Engineer: The target is a DUF2158 domain-containing protein from Bradyrhizobium: MDLKAGDVVMLKSGGQPLTVAEVKDNEVLCLWMGMEGELFRQTLPLAVLVQVEEDDEDDEDEDDDEE

The starting binder is a nanobody: QVQLQESGGGLVQAGGSLRLSCAASGTPDGGGLDGWYRQAPGKQREWVAGIQANGETGYADFVKGRFTISRDNAKNTVFLQMNSLKPEDTAVYYCNRFEYGVNEDDQPWGKGTQVTVSS

Folding the sequences together gives this model.
């Protein structure tokens, strides 16, 4: 899974979408907005995340990146 | 607000095993991810393993196959079973919880539990 700043991810278990701010090694700095407009940030391990369907501006083709 | 306390560390020879516990107290709020982290002296804290609310697990590349994370929801406790320990695993181990309504800057780390692996 290739992530870059601006991509959208979520936990594999579901939940709200998170925006990628930075990817470093196997950790991803994620951002999301709270219900009151607060900005939250959390560094999450790559292994618990999946990319949401906006894989590089081609949202009709939801390719899995596994080979 | 949930408070987490680590236990189960100790001194063990290389190849040995330990089981760490992370007991939660306070009001659980159905957080998204419980995790184990570690920090060796002079190094940055690094993620080791995580278990999600639905039970899915994940591990750092250096630990896959040797450590197993699990959770007992009735006891509000997360475990890390560590097998085949190496001297490089020597560190203070911390647990922490990701929750959507909590910023990482507002999540105090506990004292941790020391794991020392001698060769």
């Amino acid at each position: 899974m290739d992530l870059k700043a601006g991509d959208v991810v979520m936990l594999k278990s579901g939940g709200q979408p998170l925006t990628v701010a930075e990817v470093k090694d196997n950790e991803v700095l994620c951002l999301w907005m709270g219900m009151e407009g607060e900005l939250f940030r959390q560094t999450l391990p790559l292994a618990v995340l999946v990319q949401v369907e906006e894989d590089d501006e081609d949202d009709e083709d939801e390719d899995d990146d596994e080979e | 607000q949930v408070q987490l306390q680590e236990s189960g560390g100790g001194l063990v020879q290389a190849g040995g095993s330990l089981r760490l516990s992370c007991a939660a107290s306070g009001t659980p709020d159905g957080g998204g991810l419980d995790g184990w982290y570690r920090q060796a002296p002079g190094k940055q804290r690094e993620w080791v393993a995580g278990i999600q609310a639905n039970g899915e697990t994940g591990y750092a590349d250096f630990v896959k196959g040797r450590f197993t994370i699990s959770r007992d929801n009735a006891k509000n406790t997360v475990f890390l079973q560590m097998n085949s320990l190496k001297p490089e695993d020597t560190a203070v181990y911390y647990c922490n919880r990701f929750e959507y309504g909590v910023n990482e800057d507002d999540q105090p780390w506990g004292k941790g539990t020391q794991v020392t692996v001698s060769s």

Where do they meet?

Analyst: Mostly on the target's strands and a neighbouring loop. Numbering is sequential along each chain, with no antibody scheme. In the binder's CDR3, F98 lies against target L11, W32, Q42 and L44, while Y100 and E104 make backbone hydrogen bonds to target W32 and R41. CDR2 meets the target loop at K12 and S13, and binder L33 and W47 cover target P45, A47 and V48. These structures and every effect on binding come from computation, not experiment.

Engineer: How would you describe the impact of Y100→M on binding?

Analyst: Negligible, as predicted, so the parent sequence stays. Methionine keeps tyrosine's contacts with target Q16 and W32 and the backbone hydrogen bond to W32, suggesting that the aromatic ring is dispensable.

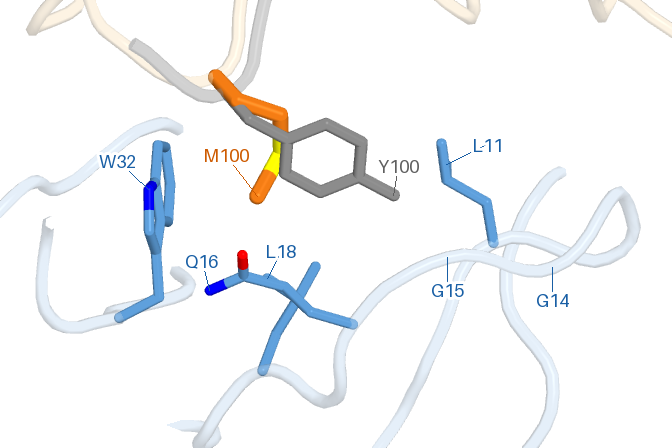
Y100→M beside target Q16, L18 and W32, with the old side chain gray, the new one orange and target residues blue. Here and below, any dashes link polar atoms that lie close in one sampled model; the discussion ignores those that don't recur across predictions.

Engineer: If we swap in G32→N + L33→F, does the binder hold on any differently?

Analyst: Not really; the modelled hold is the same, and neither mutation is kept. F33 reaches beyond target V48 to L11, L44 and P45, but N32 only grazes the target, and binder Q107 loses its hydrogen bond to target Q42. The changes may cancel.

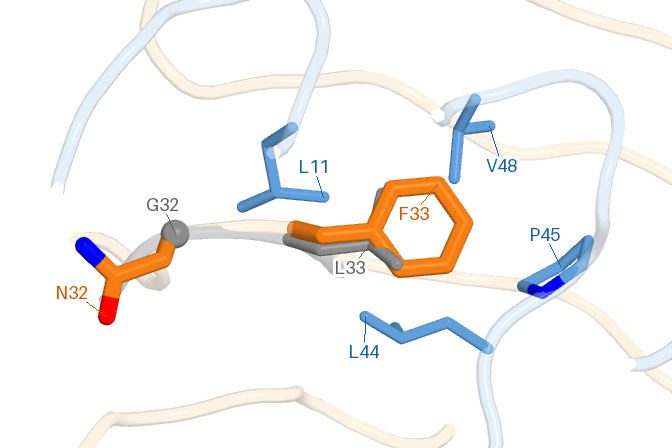
G32→N + L33→F near target L11, L44, P45 and V48.

Engineer: Is complex formation favoured or disfavoured by L33→G + Y100→L + V102→L?

Analyst: Disfavoured in the prediction, so the parent sequence stands. The mutant cannot be placed reliably, leaving its contacts unknown. Glycine removes the side chain that covers target V48, which may contribute, but the mutations cannot be separated.

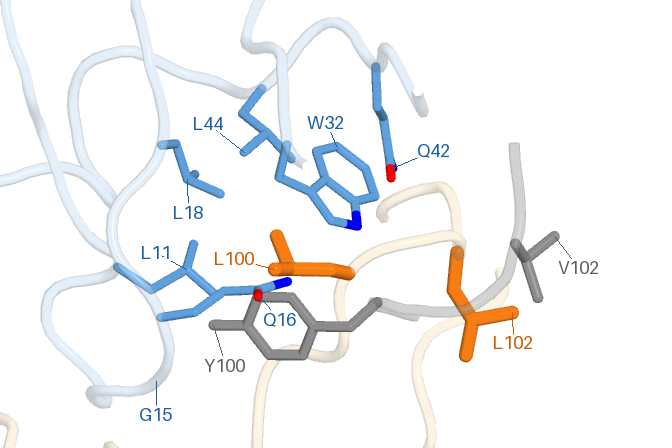
Y100→L + V102→L near target Q16, W32 and Q42.

Engineer: Does N54→S confer improved recognition of the target?

Analyst: No; predicted recognition is unaffected, and N54 stays. Either small polar side chain rests against target S13, and a new contact between binder E56 and target K12 brings no evident gain.

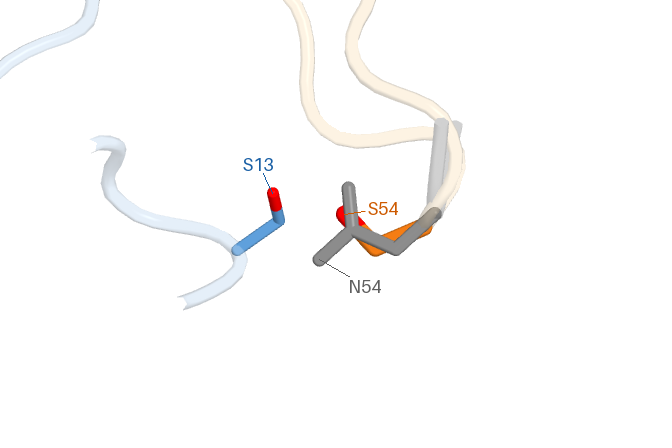
N54→S beside target S13.

Engineer: What impact does Q52→L have on binding?

Analyst: A positive one is predicted, and this mutant becomes the parent sequence. Glutamine hydrogen-bonds to the target loop at K12 and S13. Leucine gives up those bonds and nestles against target L11, K12 and V48. Covering this nonpolar patch is probably worth more than polar bonds that compete with water.

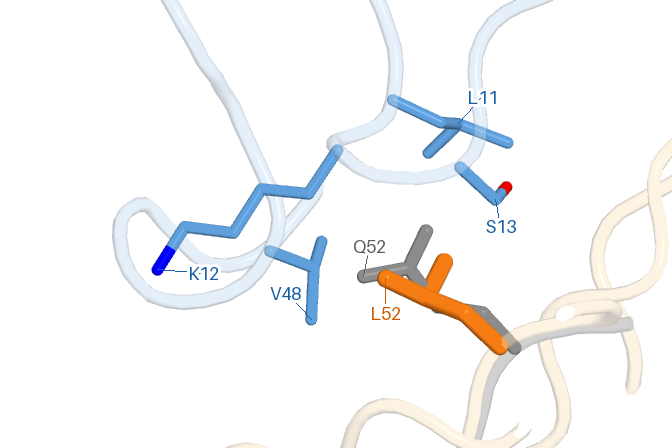
Q52→L among target L11, K12, S13 and V48.

Engineer: Does the binder hold on differently with L52→V + Y100→W + G101→P?

Analyst: Yes, it is expected to lose much of its hold, so none is kept. No dependable bound structure emerges. Valine may fall short of leucine's patch, while tryptophan and a rigid proline could disturb the backbone bond to target W32.

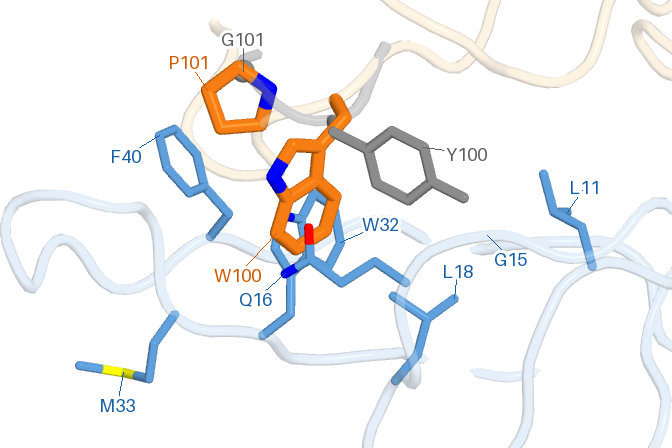
Y100→W + G101→P, laid onto the parent's pose, near target Q16, W32 and F40.

Engineer: Does F98→Q + Y100→W + E104→Y favour or disfavour the complex?

Analyst: It strongly disfavours the modelled complex and is dropped. The new contacts are uncertain. Glutamine puts a polar group where F98 covers target L11, W32 and L44, and tyrosine may disrupt E104's hydrogen bonds to target T43. Any of the three mutations could contribute.

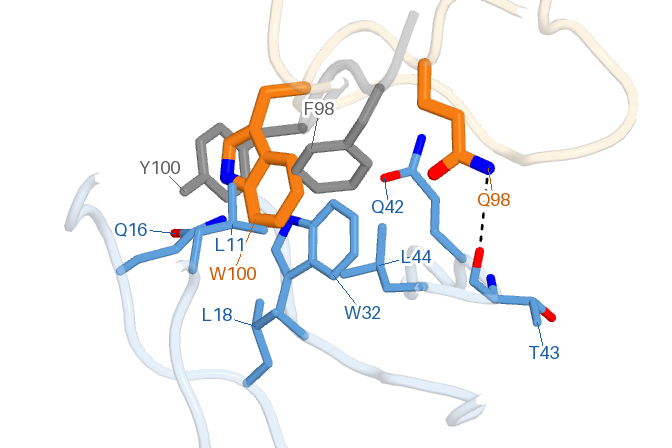
F98→Q + Y100→W near target L11, W32, Q42 and L44.

Engineer: Does E56→I + V102→L + N103→D improve recognition?

Analyst: No, predicted recognition worsens sharply, and the parent sequence stays. In the parent, binder V102 and N103 hydrogen-bond to target Q42 and R41, while E56 only skims target K12. Disturbing CDR3 along that strand is a possible cause, but there is no trustworthy mutant structure to confirm it.

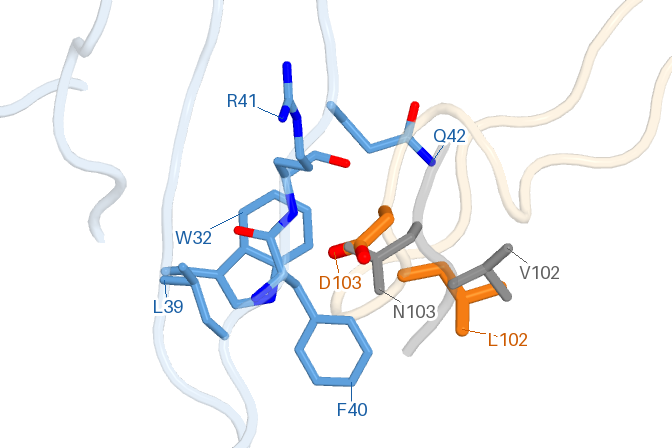
V102→L + N103→D, laid onto the parent's pose, beside target F40, R41 and Q42.

Engineer: How would you describe the effect of A53→T + Y100→V?

Analyst: Negative, by prediction, so both are discarded. Position 53 hardly reaches target S13 either way. Y100 lies against target Q16 and W32 and hydrogen-bonds to both, whereas valine scarcely meets them. A short, branched side chain seems a poor fit, and a new salt bridge from binder D105 to target R41 does not compensate.

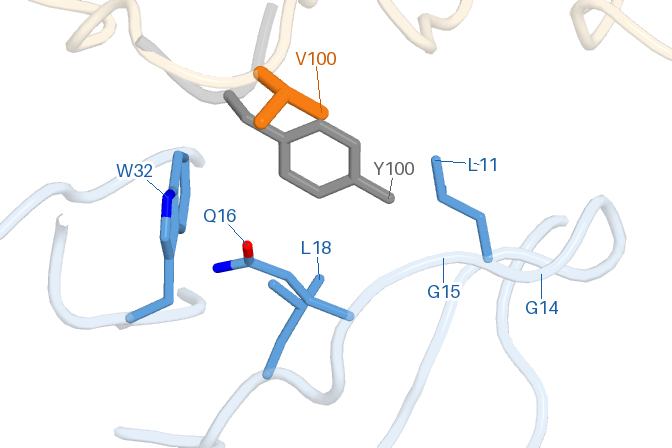
Y100→V near target Q16, L18 and W32.

Engineer: If we swap in F98→Y + N103→Y, does the hold change?

Analyst: Yes, the computed hold is far weaker, and the parent sequence remains. The mutant has no clear docking position. An added hydroxyl at 98 may be hard to bury among target L11, W32 and L44, though this pair does not isolate it.

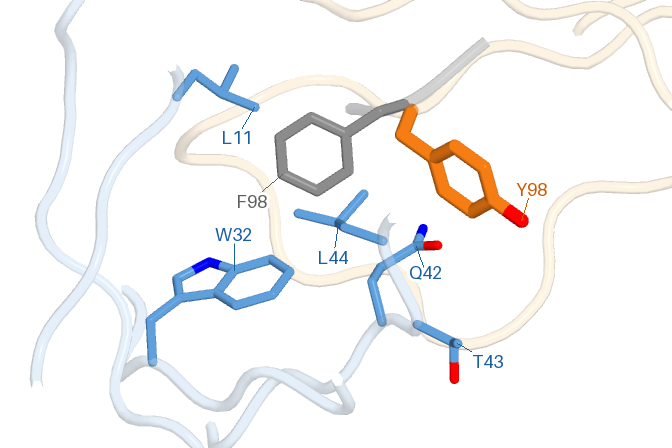
F98→Y, laid onto the parent's pose, among target L11, W32, Q42 and L44.

Engineer: Is complex formation favoured or disfavoured by E56→Y?

Analyst: Strongly disfavoured, the prediction says, so it is not kept. Glutamate only brushes target K12, and the mutant cannot be placed with confidence, so contacts do not explain the loss. The ring may be too bulky there.

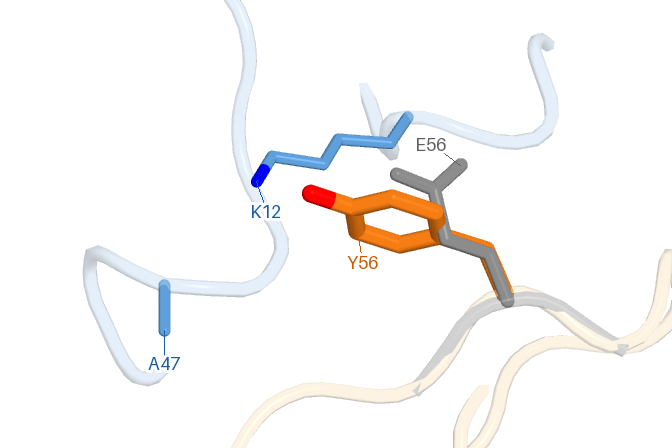
E56→Y, laid onto the parent's pose, near target K12 and A47.

Engineer: Does G58→A + G101→W + N103→Y confer improved recognition?

Analyst: Yes, predicted recognition improves, and all three join the parent sequence. Both glycines make little contact, whereas A58 meets target A47 and W101 spreads across target Q16, W32, G34 and F40. Y103 stays against target F40 but lacks asparagine's hydrogen bond to R41.

Binder Y100 also gains target L18, while L52 loses target V48, and V102 and E104 lose backbone bonds to the strand. Added nonpolar contact plausibly outweighs those losses, though no mutation earns sole credit. Since Y103 is tolerated here, F98→Y looks the likelier culprit earlier.

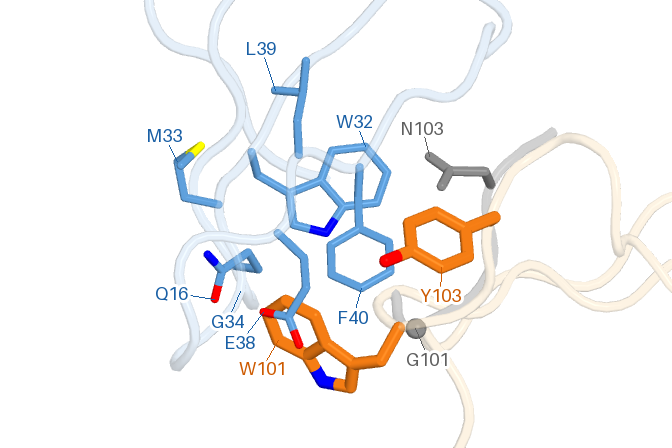
G101→W + N103→Y near target Q16, W32, G34 and F40.

Engineer: What is the impact of G32→L + A53→D + Y100→M on binding?

Analyst: Positive in the model, and all three carry forward. Glancing contacts become firmer: L32 rests on target L11, and D53 hydrogen-bonds to target S13. M100 loses tyrosine's hydrogen bond to target Q16 but keeps the other contacts. Y100→M alone is neutral in the starting binder, so the gain may come from the other two.

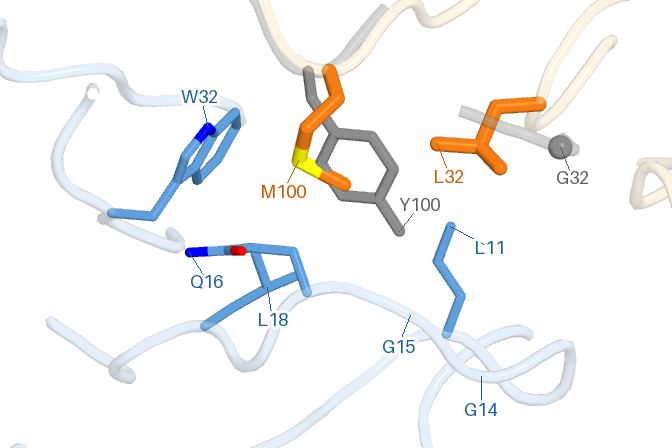
G32→L + Y100→M near target L11, Q16, L18 and W32.

Engineer: With G30→I + E56→I, does the binder hold on any differently?

Analyst: Yes, it is predicted to hold on better, and this becomes the parent sequence. I56 settles against target K12, perhaps along lysine's hydrocarbon stem, where glutamate makes only fleeting contact. The gain comes despite D53 losing its bond to target S13 and E104 its contact with target Q42. Position 30 has no lasting contact before or after, so I56 is the likelier contributor, although I30 could affect loop shape.

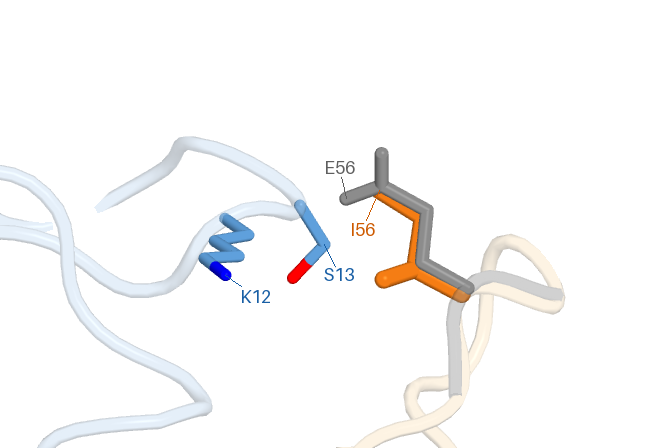
E56→I beside target K12 and S13.

Engineer: Is the complex favoured or disfavoured by L52→Q + F98→N + Y103→V?

Analyst: Heavily disfavoured in the prediction, so the parent sequence stands. No reliable arrangement emerges. Polar groups replace the nonpolar ones covering target L11, W32 and L44, and the ring against target E38 and F40 goes, probably weakening several patches at once.

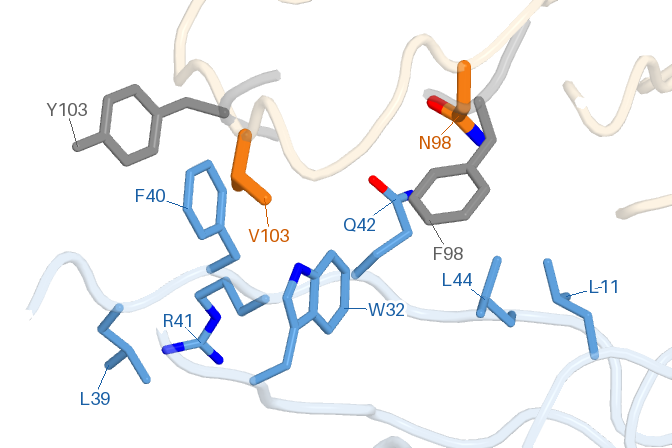
F98→N + Y103→V, laid onto the parent's pose, near target W32, F40, Q42 and L44.

Engineer: Does L33→F + F98→L + V102→I improve recognition?

Analyst: No, computed recognition is far worse, and none is kept. F33 adds target L44 and P45, and I102 reaches target W32, but L98 lacks phenylalanine's contact with target Q42. Binder L32 also loses target L11, M100 loses target L18, and E104 loses the salt bridge it makes to target R41 in the parent. The new contacts seem to come at the expense of the existing fit.

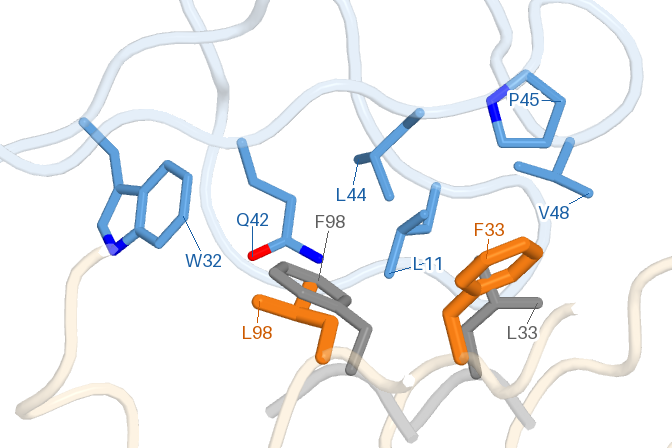
L33→F + F98→L near target W32, Q42, L44 and V48.

Engineer: How would you describe the impact of D53→L + F98→M + E104→H?

Analyst: Strongly negative, by prediction, so the parent sequence stays. L53 finds no stable partner, and M98 keeps target W32 and L44 but misses Q42. Histidine lacks the negative charge that pairs E104 with target R41. Either loss could matter.

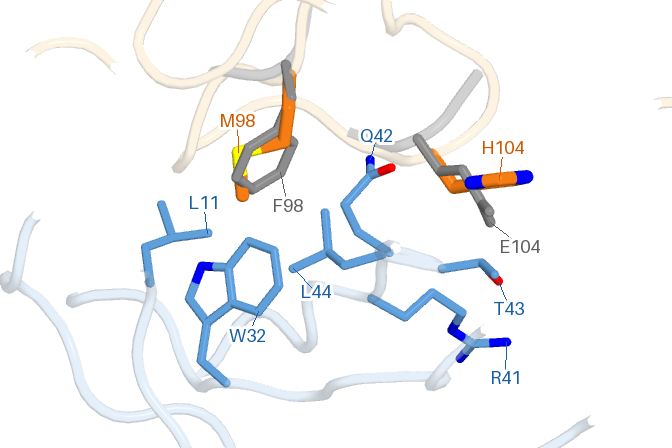
F98→M + E104→H near target W32, R41, Q42 and L44.

Engineer: Which design is best overall?

Analyst: The one carrying G30→I + G32→L + Q52→L + A53→D + E56→I + G58→A + Y100→M + G101→W + N103→Y. It has a confidently modelled interface and is predicted to bind far better than the start: QVQLQESGGGLVQAGGSLRLSCAASGTPDIGLLDGWYRQAPGKQREWVAGILDNGITAYADFVKGRFTISRDNAKNTVFLQMNSLKPEDTAVYYCNRFEMWVYEDDQPWGKGTQVTVSS

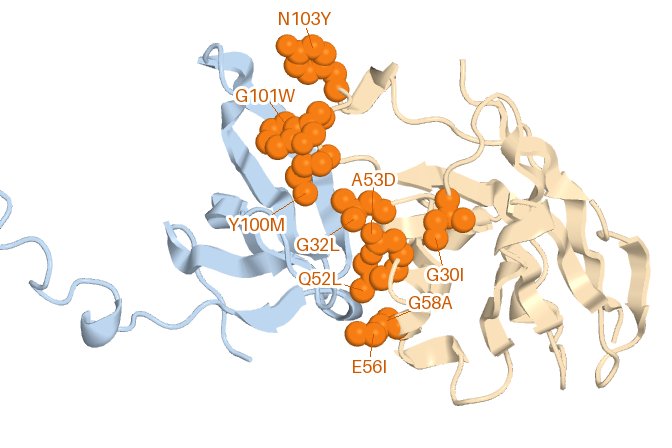
The whole final complex, with the target pale blue, the binder pale orange and side chains that differ from the start as orange spheres.

Engineer: What does this target want from a binder?

Analyst: The predictions favour well-fitted nonpolar contact. Around target L11 to S13, leucine at binder 52 has the clearest support, with L32 and I56 favoured alongside other mutations. Binder L33, W47 and A58 cover target P45, A47 and V48. Around target W32 and F40, the predictions favour binder F98, a long side chain such as methionine or tyrosine at 100, and aromatic rings at 101 and 103, with acidic E104 facing target R41.

They argue against tyrosine at 56 and, less directly, valine at 100. Every mutant replacing F98 or E104 fares far worse, though always with other mutations present, so both residues are best left in place.